# Side-chain edits in a nanobody against a Myxococcota glyoxalase-family protein

The target was a glyoxalase/bleomycin resistance protein/dioxygenase from Myxococcota, possibly a single domain of it. The binder was a 116-residue nanobody (VHH), numbered sequentially along its chain rather than by an antibody scheme.

Target sequence: MAIKSATPYLVFGGKAEEAIAFYSGALGAKVQTLQRFGDMQPDCPAAIKNWVAHAVIQFDSGATLMLSDGSPEDKPTPGSSTHVALDIDSAAQGKAAFDALSKGGTVSQPLIEAPWGAQFGALQDRYGIRWMFNVAKG

Starting nanobody: EVQLQASGGGLVQAGGSLRLSCAASRSLFSFVGLGWYRQAPGKQRELVASIFRFDFKLYPDSVKGRFAISRDNAENTVYLQMNSLKPEDTAVYYCNTRDRNGEEFWGQGTQVTVSS

A model of the two together, with the target as the first chain:
Amino acid sequence: MAIKSATPYLVFGGKAEEAIAFYSGALGAKVQTLQRFGDMQPDCPAAIKNWVAHAVIQFDSGATLMLSDGSPEDKPTPGSSTHVALDIDSAAQGKAAFDALSKGGTVSQPLIEAPWGAQFGALQDRYGIRWMFNVAKG
Amino acid sequence: EVQLQASGGGLVQAGGSLRLSCAASRSLFSFVGLGWYRQAPGKQRELVASIFRFDFKLYPDSVKGRFAISRDNAENTVYLQMNSLKPEDTAVYYCNTRDRNGEEFWGQGTQVTVSS
């Protein structure tokens, strides 16, 4: 068996487009692809026509996240056991990203020096997504 | 390079049922959504069912309650169950997919004829 990748897939229940803009600003993410329910169904209800059926955002390193609004019939329930972990190689950029991503959310671990020589932090963002930051000194 | 094979059409009396199948040459997970379209002679092609990730389904009012789209991910196949068929459902039926880059792929059509 050859697993070719393991990629986080985030579900927003109607707020995916807003979240993409937020992650663009906070993390420097760029939209690689974006498709809406209206692309496949011209008669879809106006309320969901522009909902995100699938999107990929990409960081400068080439790393990606996938996201969508899921199904209009189901609301996502944020959990506590899953995080997206970010490794960031710039102290200044890491702090800026942490601060920006935490706006409207909850910081569970402030970004501080860890025993392994990097800074570590954790937060839940305004959409309920949980993140861990490992920020190298340099 | 994506191949779609639609089948299951035929002749049926009004009130009857047919089940169409669309077999894809790739995993259905590589597609954002799948749809069934139909085109009657002299008419524009129209979408009659869509299925998206997370099993979200949409139908136009003309077929809602009579048609049901489903998929079998293990068989890479999408189905269209057509019940309570009417003569106005007579058309060539096509399946269509759209991948994560927005590229569309079309299958060959399968003829459905509903006699009165």

The site on the target combined strand residues (Y9, V11, T33, Q35, A53, H54, M66, S68), helical residues (F37, D39, M40) and two loop stretches, one from Q41 to I48 and the other from G70 to E73. All structures and binding effects described here came from computation, not from experiment. Each variant was built on and compared with the current lead, which at first was the starting nanobody.

1. Changing S to E at position 50 and Y to H at position 59, both in CDR2, gave a predicted loss. The original residues had only grazed the target, S50 at M40 and Q41, and Y59 at Q41. The variant could not be placed reliably on the target, so there were no new contacts to interpret. Both edits were dropped.

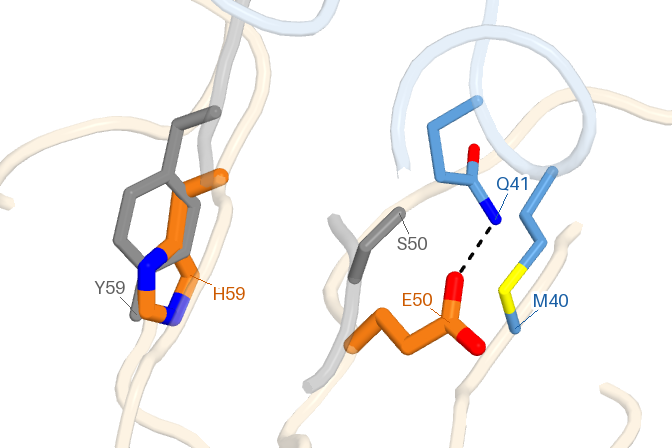
Close-up of the edits S to E at 50 and Y to H at 59 near target M40 and Q41, with old side chains gray, new ones orange and target residues blue. Only one of the repeated predictions is pictured each time, with dashes for its possible hydrogen bonds; a bond that most other predictions lack is treated as absent in the text.

2. With R to L at position 53 (CDR2) and R to W at position 98 (CDR3), the nanobody was predicted to bind better. R53 had hydrogen-bonded to target H54, whereas leucine lay against both H54 and Y9. Tryptophan gave up the bond from R98 to the target's D39 backbone but kept the contact with M40, and binder R100 gained a contact with H54. Nonpolar side chains plausibly suited these rings and the methionine, though this pair did not separate the two effects. The variant became the current lead.

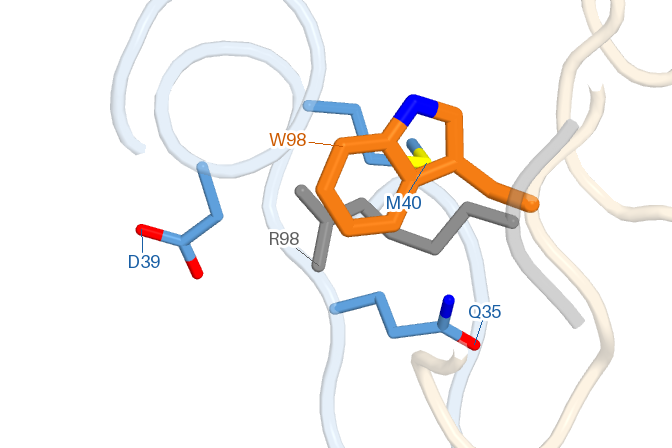
The R to W edit at 98, shown with target Q35, D39 and M40.

3. Predicted affinity was higher after G to L at position 33 in CDR1. Glycine had made no lasting contact, while leucine reached target M40. Two contacts elsewhere faded, from binder V32 to target Q35 and from binder S50 to target Q41, although S50 still hydrogen-bonded to Q41. The benefit probably came from covering more of the hydrophobic methionine, and L33 was carried forward.

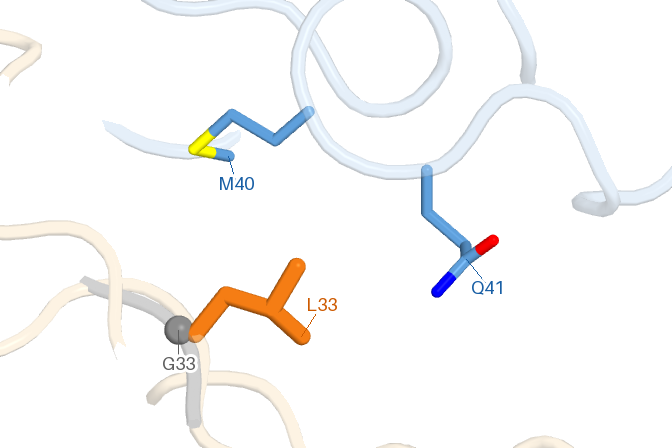
The G to L edit at 33, shown with target M40 and Q41.

4. Two CDR2 edits, S to N at position 50 and F to E at position 52, produced a large predicted loss. Asparagine preserved the hydrogen bond to target Q41. F52 had touched target F37, M40 and Q41, but glutamate reached only F37. The binder's framework Y37 also lost its hydrogen bond to Q41, and binder L58 left target C44. A charge in place of a ring on this largely nonpolar patch was a likely cause, but it was not tested alone. The current lead stood.

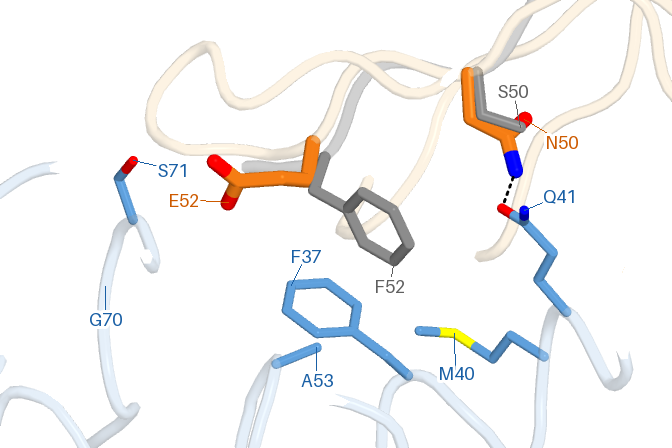
The edits F to E at 52 and S to N at 50, with target F37, M40, Q41, A53, G70 and S71.

5. The variant with L to F at position 53 and F to S at position 56, both in CDR2, underperformed by a wide margin in silico. L53 had rested on target H54, whereas the bulkier phenylalanine only skimmed Y9. F56 had spanned target F37, I48, S71, P72 and E73, and serine replaced all this with hydrogen bonds to S71 and D74. Binder Y37 and F52 also lost hold of target Q41. The new polar bonds apparently could not repay the lost packing, and neither edit was kept.

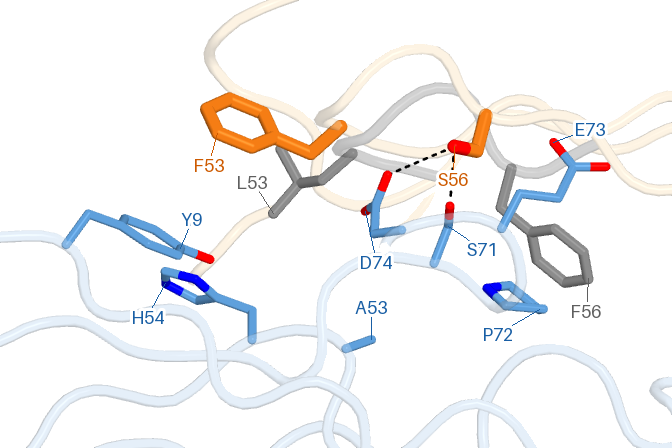
The edits F to S at 56 and L to F at 53, with target Y9, A53, H54 and S71 to D74.

6. In CDR3, R to L at position 100 with N to Q at position 101 left predicted binding about the same. Leucine lay against target H54 as arginine had. Glutamine brushed target T33 and Q35, where asparagine had brushed only Q35. This suggested that the charge at 100 mattered little and that 101 was peripheral. The current lead was unchanged.

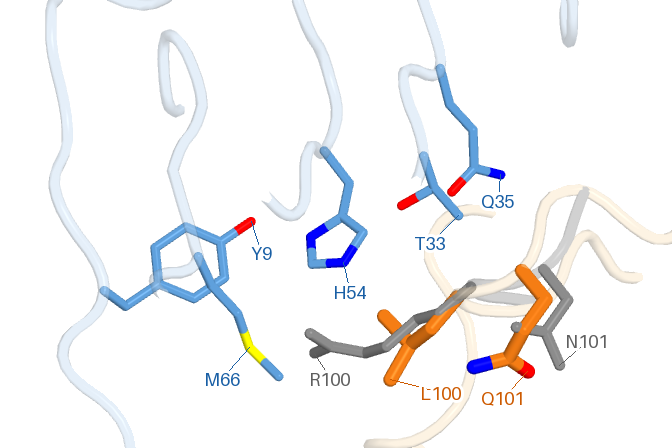
The edits R to L at 100 and N to Q at 101, with target Y9, T33, Q35, H54 and M66.

7. Combining F to M at position 54 (CDR2) with R to L at position 100 was predicted to weaken binding. F54 had covered target Y9, V11 and G70, and methionine no longer reached V11. L100 again touched target H54, while binder L53 shifted from H54 to Y9. Since L100 had appeared harmless in variant 6, loss of the ring at 54 was the likelier cause. The pair was discarded.

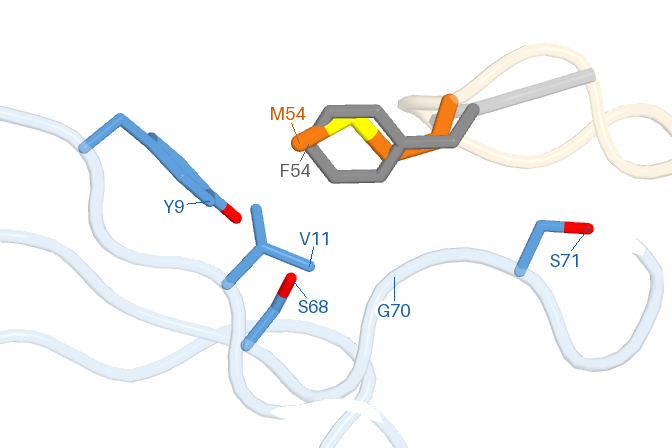
The F to M edit at 54, shown with target Y9, V11, S68, G70 and S71.

8. A predicted gain followed F to Y at position 56 and G to S at position 102 (CDR3). Tyrosine kept all the phenylalanine's partners on the target: F37, I48, S71, P72 and E73. Serine settled against target Q35, which glycine had hardly reached. Elsewhere, binder L53 moved from H54 to Y9, binder L58 exchanged P45 for D43, and binder F52 left M40. The tyrosine hydroxyl may have suited the polar rim of the loop, although it showed no new hydrogen bond and the credit could not be divided. Both edits entered the current lead.

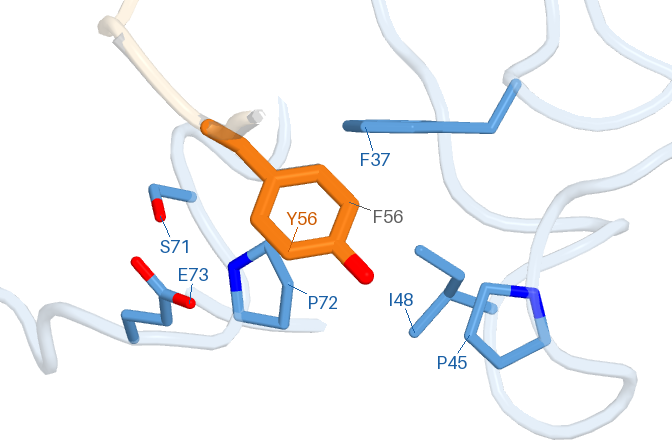
The F to Y edit at 56, shown with target F37, P45, I48, S71, P72 and E73.

9. On its own, F to L at position 54 lowered predicted affinity. The phenylalanine had sat firmly against target Y9, V11 and G70, but leucine made only glancing contact with V11, S68 and G70. Binder L58 also lost target D43. Together with the methionine result, this implied that the patch needed the reach and flat face of a ring as well as hydrophobicity. F54 was retained.

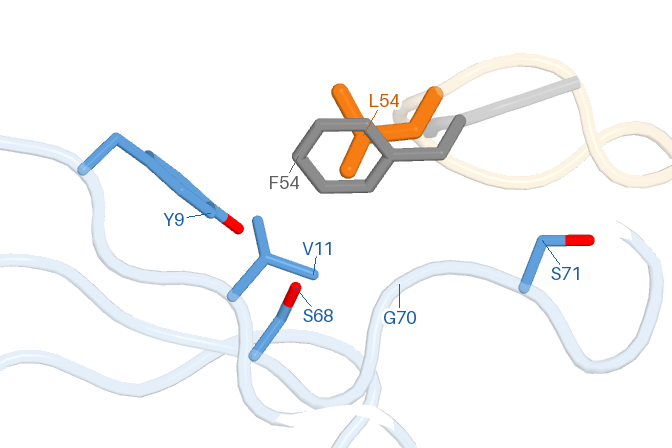
The F to L edit at 54, shown with target Y9, V11, S68, G70 and S71.

10. After L to I at position 33 and F to P at position 54, the nanobody was predicted to bind much worse. Isoleucine stayed on target M40 and added Q41. Proline held none of the contacts of F54, and binder L53 also came away from target Y9, leaving that patch largely uncovered. This, and perhaps proline's constraint on the CDR2 backbone, seemed the more probable explanation. Neither edit was adopted.

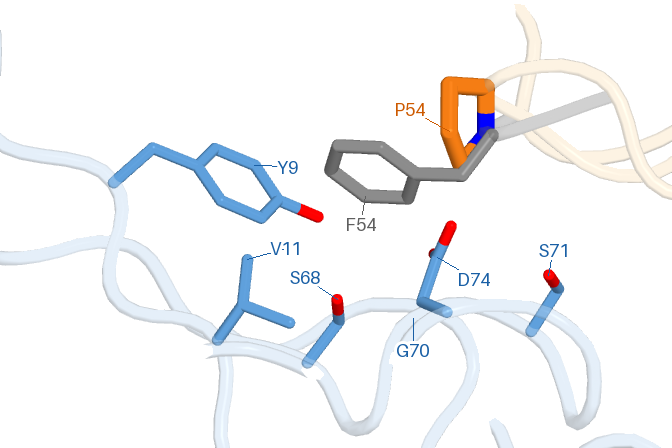
The F to P edit at 54, shown with target Y9, V11, S68, G70, S71 and D74.

11. The CDR2 pair F to Y at position 52 and L to N at position 58 underperformed in silico. Tyrosine kept target F37, added M40 and hydrogen-bonded to Q41, but binder Y37 lost its own bond to Q41. L58 had lain along target Q41, D43 and C44, whereas asparagine touched only P45. The hydroxyl may merely have displaced an existing bond, and the polar asparagine may have fitted the loop less well. The current lead stayed in place.

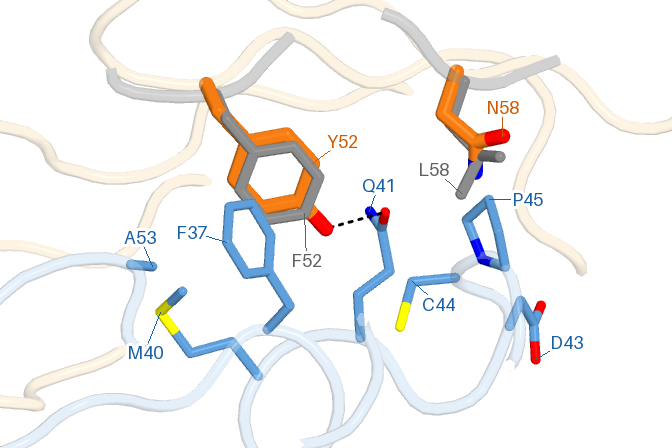
The edits F to Y at 52 and L to N at 58, with target F37, M40, Q41, D43, C44, P45 and A53.

12. Pairing L to I at position 33 with R to P at position 100 brought a large predicted loss. Both new residues kept the old partners, target M40 and H54 respectively. Binder L47 and L58 lost target D43, and binder F52 gained target A53. These small shifts did not explain so large a drop. Proline may have strained CDR3, or the branched isoleucine may have fitted poorly, since both variants containing it fared badly. The edits were set aside.

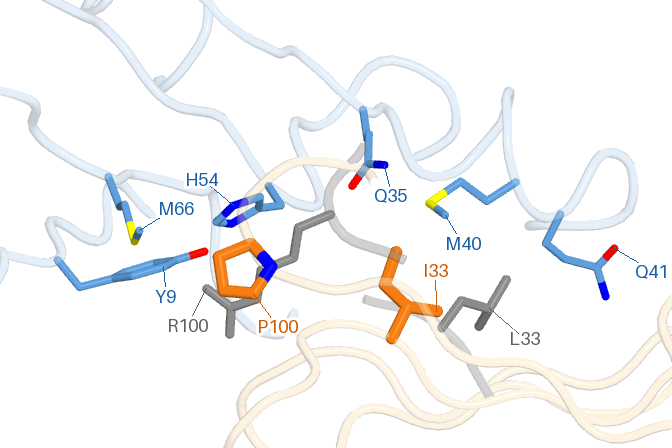
The edits R to P at 100 and L to I at 33, with target Y9, Q35, M40, Q41, H54 and M66.

13. Reverting W to R at position 98 was predicted to weaken binding. Arginine still touched target M40 but did not recover the starting design's bond to the D39 backbone, and binder F52 picked up target A53. A broad indole ring probably covered the methionine better than a flexible, charged chain did. This single edit supported a role for W98 in the predicted gain of variant 2, and tryptophan stayed.

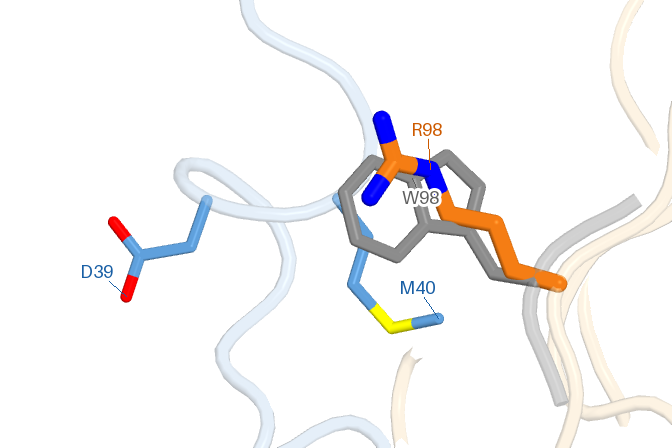
The W to R edit at 98, shown with target D39 and M40.

14. Predicted affinity was far lower with F to M at position 52 and Y to W at position 56. Tryptophan met the same target residues as tyrosine, while methionine kept F37 but lost Q41. Binder Y37 and L58 also let go of target Q41, although binder L33 gained it. The disturbance resembled that seen with other replacements of F52, but crowding by the larger tryptophan could not be excluded. Neither edit was carried forward.

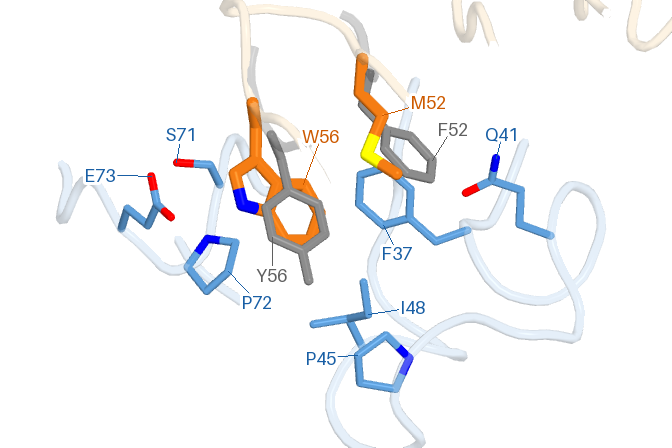
The edits Y to W at 56 and F to M at 52, with target F37, Q41, P45, I48, S71, P72 and E73.

15. The single edit F to Q at position 52 gave a predicted loss. Glutamine still touched target F37 and formed a hydrogen bond to the G70 backbone, but it lost Q41. Binder L58 slid from target Q41 and D43 to P45, and the bond from binder Y37 to Q41 disappeared, as in every variant that replaced F52. The plain phenyl ring therefore seemed to help position Q41 for its other partners. F52 remained.

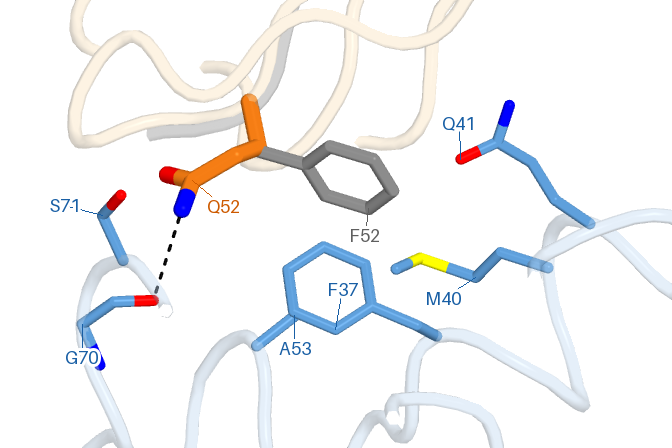
The F to Q edit at 52, shown with target F37, M40, Q41, A53, G70 and S71.

16. With S to E at position 50 and Y to V at position 56, the nanobody was predicted to bind far worse. S50 had hydrogen-bonded to target Q41, and Y56 had bridged target F37, I48 and the S71 to E73 loop. No dependable bound arrangement emerged, as with the earlier E50 variant. Glutamate may have been too long or too charged for the space beside Q41, and valine too small to replace the ring. The current lead was kept.

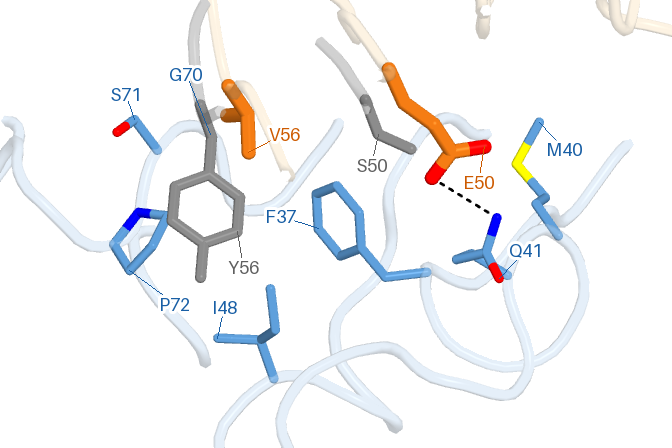
The edits Y to V at 56 and S to E at 50, with target F37, M40, Q41, I48, G70, S71 and P72.

17. Changing D to T at position 99 in CDR3 made no appreciable difference to predicted binding. Both residues hydrogen-bonded to target Q35 through their backbone, which probably explained why the side chain mattered little. Binder W98 gained a bond to the target's M40 backbone without evident benefit. The edit was not carried forward.

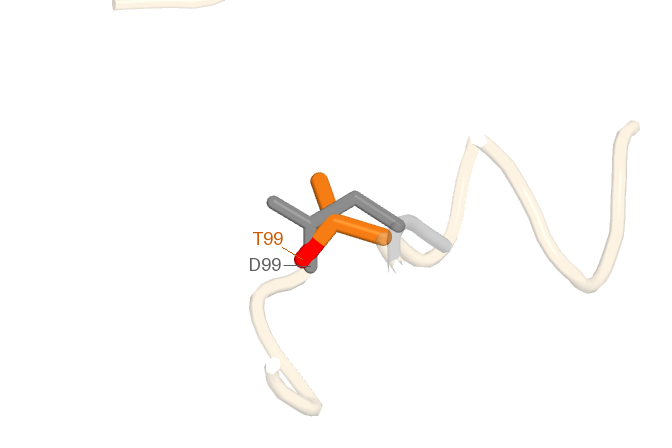
The D to T edit at 99, with no target residue near enough to be drawn.

The best design overall was variant 8, which differed from the start by L33, L53, Y56, W98 and S102. It was predicted to bind far better than the starting nanobody, and its modelled interface was of moderate confidence.

Final nanobody: EVQLQASGGGLVQAGGSLRLSCAASRSLFSFVLLGWYRQAPGKQRELVASIFLFDYKLYPDSVKGRFAISRDNAENTVYLQMNSLKPEDTAVYYCNTWDRNSEEFWGQGTQVTVSS

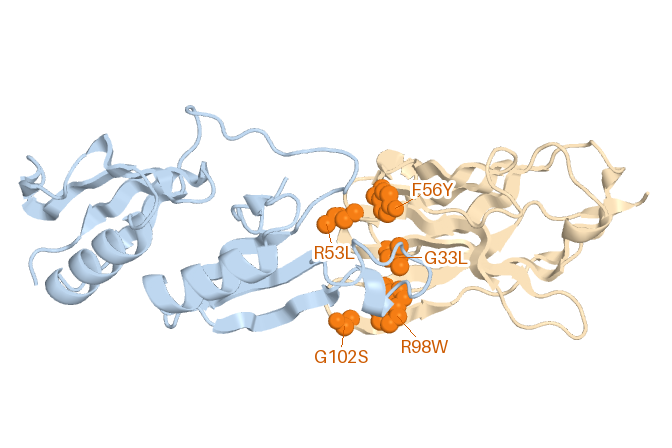
The whole final complex, with the target pale blue, the binder pale orange and the side chains that differ from the start as orange spheres.

Against this target, the predictions favored an aromatic core in CDR2. That meant phenylalanine at 52 against target F37 and Q41, phenylalanine at 54 over Y9, V11 and G70, and tyrosine or phenylalanine at 56 across F37, I48 and the S71 to E73 loop. They also favored hydrophobic cover for target M40, from leucine at 33 and tryptophan at 98. Target Q41 was best served by hydrogen bonds from binder S50 and Y37, with L47 and L58 alongside. L53 and S102 belonged to the best design but were never tested alone, and positions 99 to 101 tolerated some change.

The predictions argued against trading the CDR2 rings for aliphatic or polar side chains, even where a new hydrogen bond formed. Glutamate at 50, isoleucine at 33 and proline at 54 or 100 also looked best avoided, although each was tried only alongside another edit.